The target is a methylmalonyl-CoA epimerase, or possibly one domain of it, from an unclassified member of the candidate division Zixibacteria. Its site combines strands, helices and loops, with nonpolar side chains lying among charged and polar ones.

Target sequence: MIEKIAHIGIAVRDIEKHLSLYRDVMGMKVGERVKVPDQGVEVVFLETGDTKIELLQPLNEDANINKFLEKRGEGQHHICLEVDDIEAELRKLEENGIQLIDKKPRKGACGEMVAFLHPKSTGGVLIELEQKKK

Starting binder, an 85-residue miniprotein: SKEETLKKLNEAKEMLQVMVDNKKNGKSPYLEYSKEEADEYFVFLASEPGMIDAAMILSAGDADADDYAFFKGNVEKAIAKLEAQ

In silico complex, binder last:
Amino acid sequence: MIEKIAHIGIAVRDIEKHLSLYRDVMGMKVGERVKVPDQGVEVVFLETGDTKIELLQPLNEDANINKFLEKRGEGQHHICLEVDDIEAELRKLEENGIQLIDKKPRKGACGEMVAFLHPKSTGGVLIELEQKKK
Amino acid sequence: SKEETLKKLNEAKEMLQVMVDNKKNGKSPYLEYSKEEADEYFVFLASEPGMIDAAMILSAGDADADDYAFFKGNVEKAIAKLEAQ
């Protein structure tokens, strides 16, 4: 079952520039800030109730998210949905003809098991599934 | 396996170079590879570490020669890193 929105990811060129809005003007609490070299990004979480905003910044000029920023600009990058059983959800999605990027879960930025759906099956939205901690 | 991953990475690299060349010459990127064949490689690339944005950029239908070349360069780096292991 889909449990909740775990986070909404926003691609940015400079985290600190955007923290002037979210933290300093809007008063949101800044959570974990993590470099994820395997994904080519640095991320920071902004806490909002039971969900989070995740700002994603390129670590370097070779990071793939740079191409997203070039072609799409700063803005919404992906939506992460927390699920109770990621393998069961992936089977259900595949049985219903949804194109998966990940047929099997992989480790995400913070160590959680995740899998992505291909945006061609979702109306252009990059959807991430994240396994609920047990 | 490492061997299977390297094989698919090299195949994707070759395809991306063909698409770069076609786009630079004002041609369809899909002359040598059908859209269906290319999409299989794009899904594979998106599943590789750090390459999720390939799904949004390469499959969207508005990729240009610079886009294909950018991802080809990152595929080359992935190949070199895997070969060094």
């Amino acid at each position: 079952m889909i449990e909740k929105i775990a986070h909404i990811g926003i691609a940015v060129r400079d985290i600190e520039k955007h923290l002037s809005l979210y933290r300093d003007v809007m008063g949101m609490k800044v959570g974990e800030r993590v470099k994820v070299p395997d994904q080519g990004v640095e991320v920071v979480f902004l806490e909002t109730g039971d969900t989070k905003i995740e700002l994603l910044q390129p670590l370097n000029e070779d990071a793939n998210i740079n191409k997203f920023l070039e072609k799409r600009g700063e803005g919404q990058h992906h939506i992460c949905l927390e699920v109770d059983d990621i393998e069961a959800e992936l089977r259900k999605l595949e049985e219903n003809g949804i194109q998966l990027i990940d047929k099997k879960p992989r480790k995400g930025a913070c160590g959680e098991m995740v899998a992505f759906l291909h945006p061609k099956s979702t109306g252009g939205v990059l959807i991430e599934l994240e396994q609920k901690k047990k | 396996s490492k061997e299977e991953t390297l094989k698919k990475l090299n195949e994707a690299k070759e395809m991306l170079q063909v698409m770069v060349d076609n786009k630079k010459n004002g041609k369809s990127p899909y002359l040598e590879y059908s859209k269906e064949e290319a999409d299989e490689y794009f899904v594979f690339l998106a599943s590789e570490p750090g390459m999720i944005d390939a799904a949004m950029i390469l499959s969207a239908g508005d990729a240009d020669a610079d886009d294909y070349a950018f991802f080809k360069g990152n595929v080359e780096k992935a190949i070199a890193k895997l070969e060094a292991q």

Every structure and every shift in binding here comes from computation, with nothing measured. Each mutant is compared with the parent, the best design up to that point, and all swaps are in the binder.

Problem: I hope you don't mind my asking, but is V43F/F70I predicted to loosen the binder's hold on the target?

Solution: Yes, the predicted hold is much reduced. In helix 2, F43 rests against target Q99 and H118, just as valine does. In helix 4, F70 lies against target N64 and K67, whereas isoleucine only grazes K67. Losing the broad ring may matter, though the swaps are not tested separately.

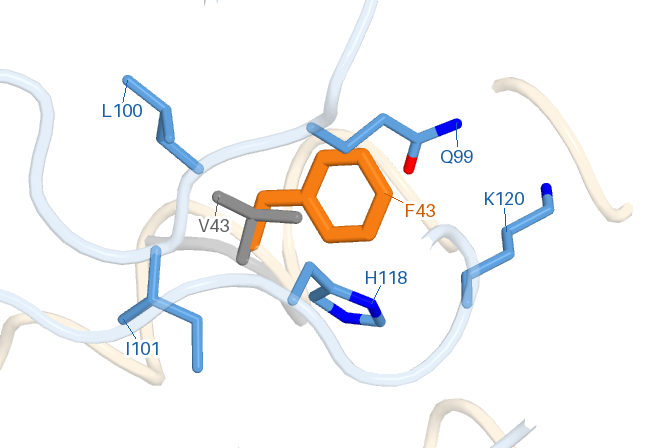
V43F near target Q99, I101 and H118, with the old side chain gray, the new one orange and target residues blue. Each close-up shows one of several predicted models, with close polar atoms joined by dashes; only those that persist from model to model count as bonds in the text.

Problem: True or false: E48N/D67H makes the design a weaker binder in the model.

Solution: True, it is predicted to be far weaker. Position 48 in helix 2 hardly reaches target R106 with either side chain. Binder D67 in helix 4 forms salt bridges with target K67 and K71. Histidine keeps the packing but loses the bridges, which probably outweighs any relief from repulsion by target E70.

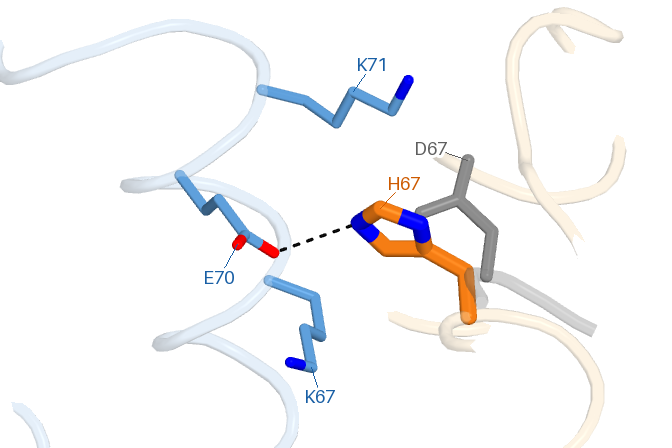
D67H beside target K67, E70 and K71.

Problem: Before I put F70N/K77R on the order sheet, tell me: is it expected to hurt binding?

Solution: Yes, predicted binding suffers badly. The mutant has no reliable placement on the target, so its contacts cannot be read. In the parent, K77 of helix 4 pairs with target D62. Arginine keeps that positive charge, so suspicion falls more on trading the F70 ring for a small polar amide.

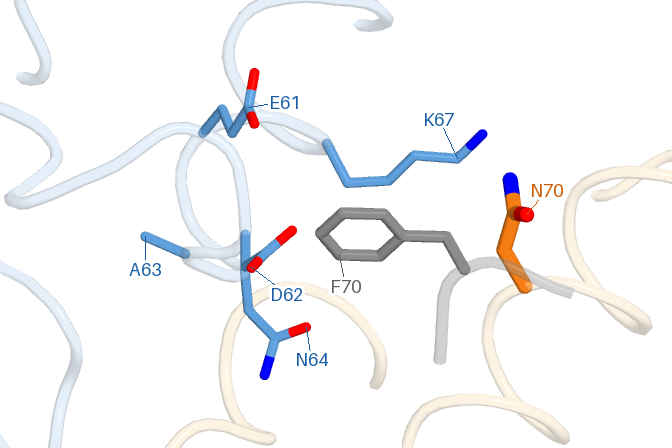
F70N with target D62, A63, N64 and K67.

Problem: True or false: D53N/F71M would boost the computed affinity.

Solution: False; computed affinity drops sharply. Binder D53 in helix 3 hydrogen-bonds to target H77 and the backbone of target I65. Asparagine keeps the H77 bond but loses the other, while its own backbone bonds to target N64. In helix 4, methionine finds no lasting contact where F71 lies against target N64 and K67. Either loss could contribute.

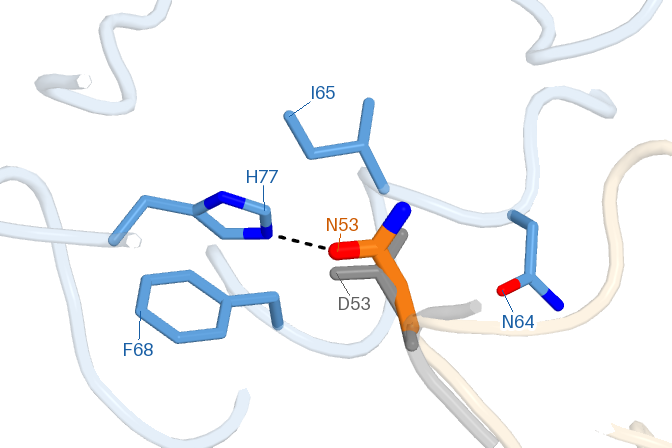
D53N among target N64, I65, F68 and H77.

Problem: Assess whether I52R/D67A damages predicted binding.

Solution: It does, severely, and no dependable bound structure emerges. Binder I52 in helix 3 sits against target I101, F116 and L126, a greasy patch likely to resist a long, charged arginine. Alanine at 67 also removes the charge that pairs with the target's lysines.

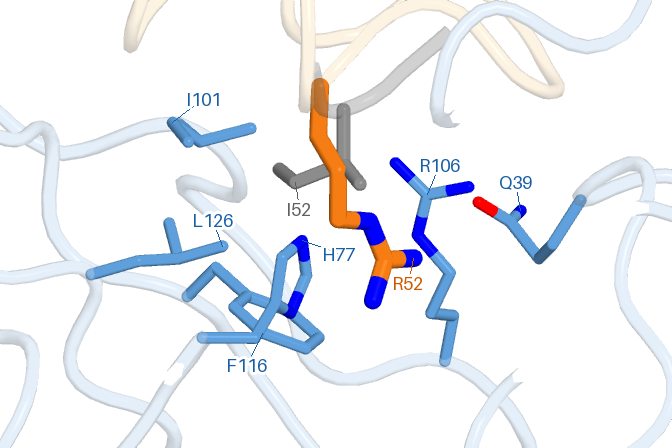
I52R near target I101, F116 and L126.

Problem: Is G50N/K77Q predicted to bind more strongly or more weakly than the parent?

Solution: Much more weakly. Binder G50, in a loop, hydrogen-bonds through its backbone to target D38, Q39 and N64; asparagine loses the Q39 bond. At 77, neutral glutamine gives up the salt bridge and scarcely meets target D62. Both changes plausibly weaken the polar contacts.

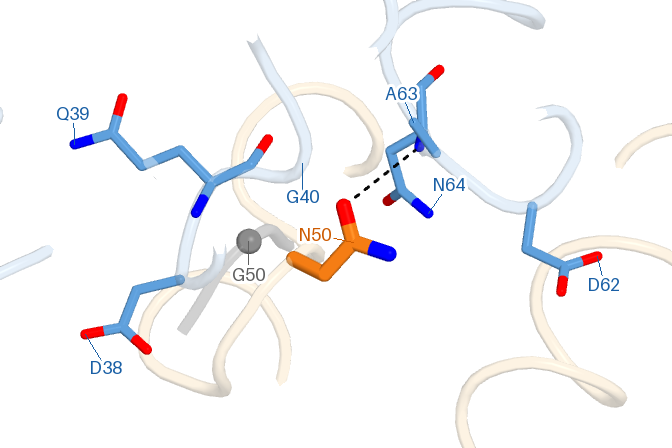
G50N with target D38, Q39 and N64.

Problem: May I ask whether G50R/D67L reduces the modelled hold on the target?

Solution: Yes, greatly, and the model cannot settle on a placement. Arginine adds bulk to a loop that approaches the target with its backbone, and leucine cannot make the salt bridges of binder D67. Either could be responsible.

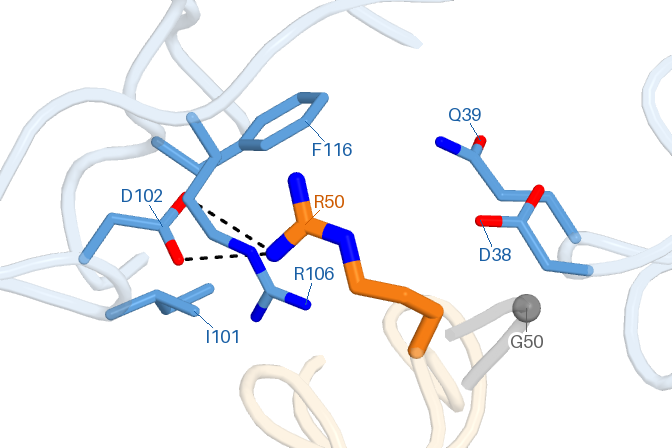
G50R near target D38, Q39 and R106.

Problem: True or false: E48S/F70D is predicted to be a weaker binder.

Solution: True, far weaker, with no trustworthy pose. Binder E48 has little contact to lose. Aspartate at 70 removes the ring and brings a negative charge near target E61 and D62, making it the likelier cause.

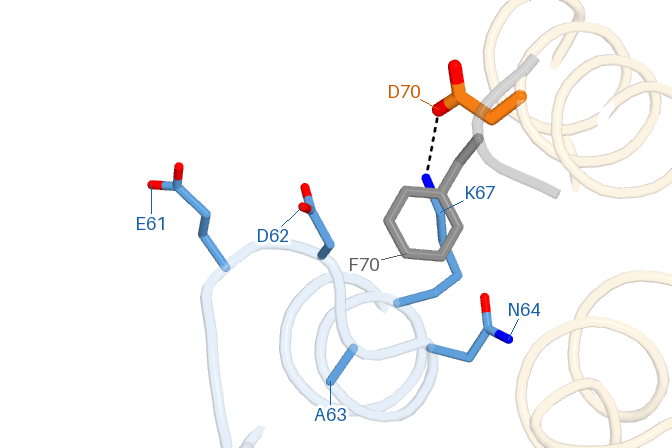
F70D beside target E61, D62, N64 and K67.

Problem: Before I order I52V/A55L, tell me: does the model say it hurts binding?

Solution: No, it is predicted to help. Both swaps lie in helix 3. The shorter V52 stays against target F116 and L126 but leaves I101. L55 reaches that I101 while keeping alanine's contacts with target H118 and P119. Binder V43 also gains I101, and binder D39 a hydrogen bond to target H118, although binder G50 loses its bond to target D38. The pair may share out the nonpolar surface better, but neither swap earns the credit alone. This mutant becomes the parent.

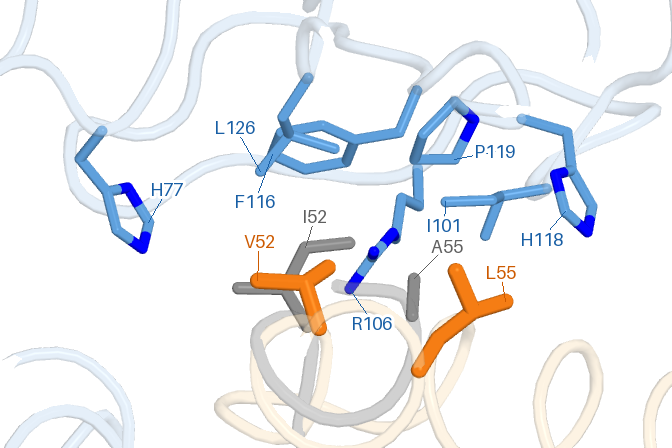
I52V and A55L with target I101, F116, H118, P119 and L126.

Problem: True or false: L55E/N74D would raise the predicted affinity.

Solution: False; predicted affinity falls steeply, and the binder's position becomes uncertain. Glutamate puts a charge where L55 covers target I101 and P119. In helix 4, N74 hydrogen-bonds to target N64 and the backbone of target D62. Aspartate lacks the amide's donor group and may be repelled by that acidic residue.

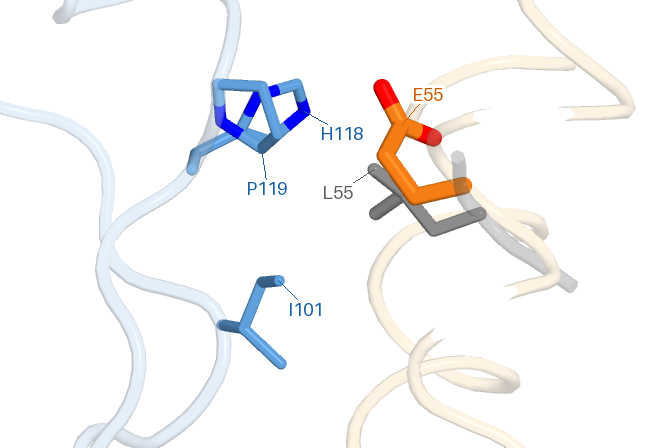
L55E facing target I101, H118 and P119.

Problem: Assess whether A46K/M56V harms binding in the model.

Solution: It does; predicted binding suffers heavily, leaving no credible complex to inspect. Binder A46 in helix 2 touches target I101 and bonds through its backbone to target R106, so lysine may bring crowding and repulsion. In helix 3, M56 reaches target F68 and L126, which short, branched valine may fail to do.

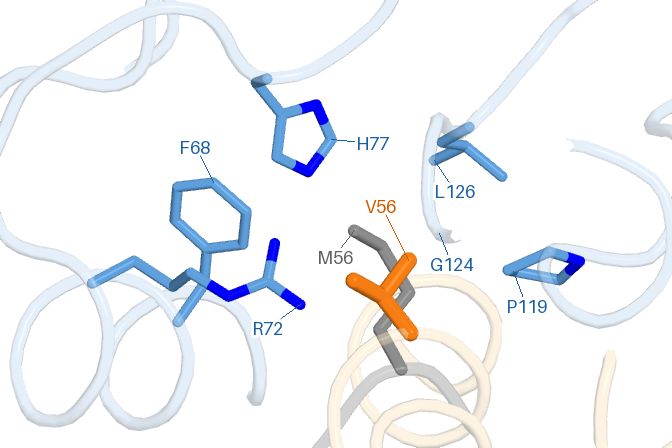
M56V near target F68, H77 and L126.

Problem: Is A46E/D67Y expected to be a stronger or weaker binder than the parent?

Solution: Weaker by a wide margin, again without a reliable pose. Position 46 fares poorly with either charge, hinting that size matters there, though both mutants carry a second swap. Tyrosine, like every replacement tried for binder D67, lacks the negative charge that suits target K67 and K71.

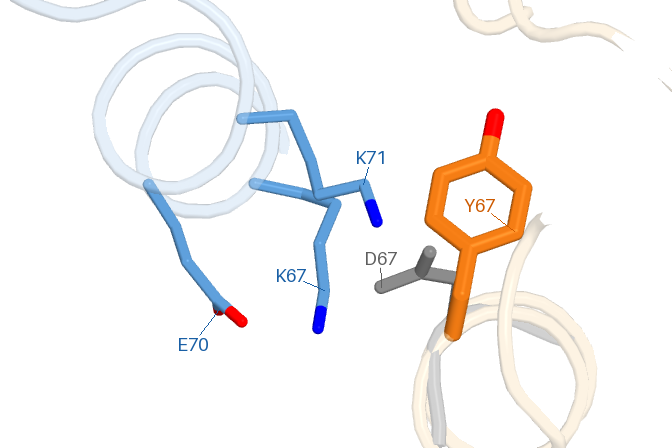
D67Y, with the mutant overlaid on the parent's pose, beside target K67, E70 and K71.

Problem: I hope you don't mind my asking, but is P49F/I57V predicted to reduce the hold?

Solution: No, the predicted hold becomes firmer. At the end of helix 2, P49 only brushes target D38 and R106, and phenylalanine only brushes target Q39. In helix 3, V57 keeps target K67 but gives up isoleucine's contacts with F68, K71 and R72. Elsewhere, binder S47 gains a hydrogen bond to target D102 and binder M51 settles against target N64, while binder A46 and G50 lose backbone bonds. These contacts do not clearly explain the gain. Both swaps carry forward into the new parent.

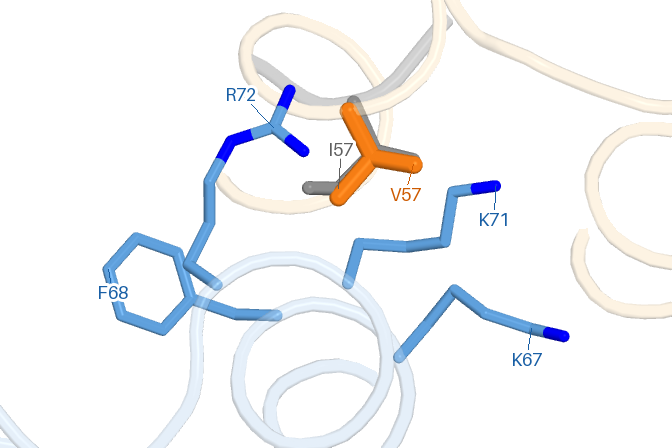
I57V with target K67, F68, K71 and R72.

Problem: True or false: A46L/N74F weakens computed binding.

Solution: True, it becomes much weaker in the model. L46 adds packing against target I101 and F116, and F74 lies on target D62, A63 and N64. However, the hydrogen bonds of binder N74 vanish, and binder M51 leaves target N64. The added nonpolar contact apparently fails to repay those losses.

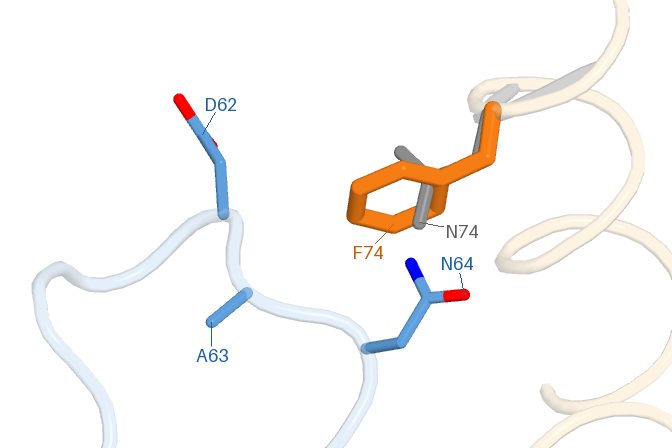
N74F against target D62, A63 and N64.

Problem: Before D53L/F70T goes on the order sheet, is it predicted to hurt binding?

Solution: Yes, considerably, and the binder shifts on the target. Leucine cannot make the side-chain hydrogen bonds of binder D53 and instead meets target K67, F68 and K71. Threonine keeps only target K67 from the stretch that F70 covers, now D62, A63, N64 and K67. Binder V52 also leaves target F116. The swapped residues may both help to hold the parent in position.

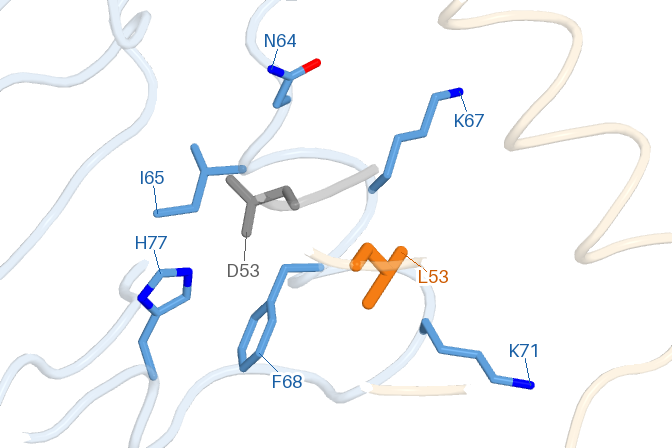
D53L near target N64, I65, F68 and H77.

Problem: True or false: M51A/D62S would lift the modelled affinity.

Solution: False; modelled affinity goes down. Both positions are in loops. Alanine largely loses methionine's contact with target N64. Binder D62 makes a salt bridge with target R72 and a backbone hydrogen bond to target K71, whereas serine merely skims K71. Either loss could account for the decline, and the parent stands.

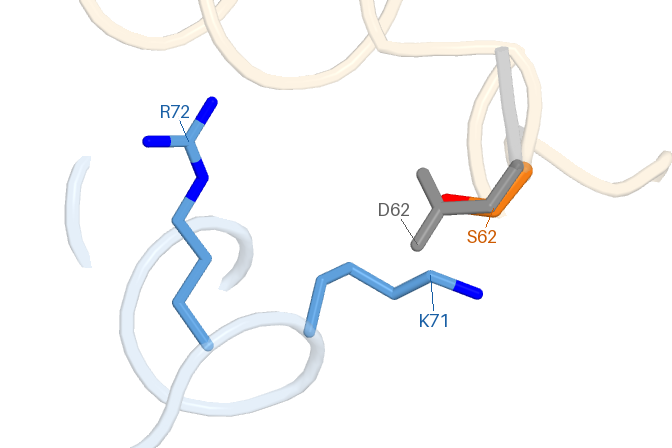
D62S beside target K71 and R72.

The best design overall carries P49F/I52V/A55L/I57V. It is predicted to bind far better than the starting design, and its interface is modelled with confidence.

Final sequence: SKEETLKKLNEAKEMLQVMVDNKKNGKSPYLEYSKEEADEYFVFLASEFGMVDALMVLSAGDADADDYAFFKGNVEKAIAKLEAQ

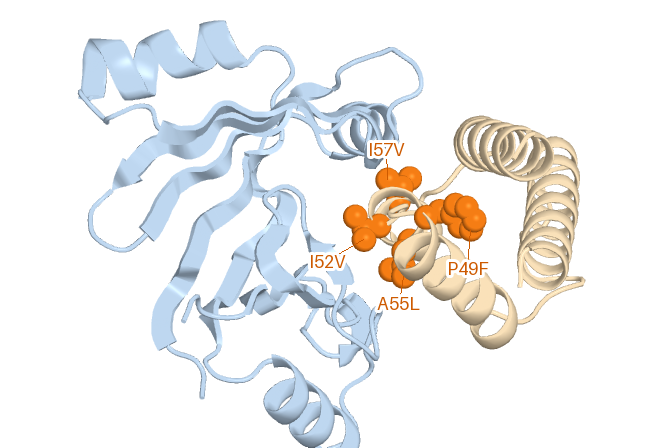
The whole final complex, with the target pale blue, the binder pale orange and side chains that differ from the start as orange spheres.

What does this target want from a binder? Since the swaps come in pairs, each preference is an inference. The predictions favor a nonpolar face on helix 3, with V52, L55 and M56 covering target F68, I101, F116, P119 and L126. Beside them, binder D53 supplies hydrogen bonds to target H77 and the I65 backbone. F49 and V57 are favored as a pair, for reasons that remain unclear.

Along the target's stretch from D62 to K67, the predictions favor aromatic rings at binder 70 and 71, a hydrogen-bonding amide at 74 and lysine at 77. Acidic side chains at binder 62, 64 and 67 complement target K67, K71 and R72. They disfavor charges at binder 52 or 55, larger residues at 46 or 50, loss of the ring at 70, and trading salt bridges or hydrogen bonds for nonpolar bulk.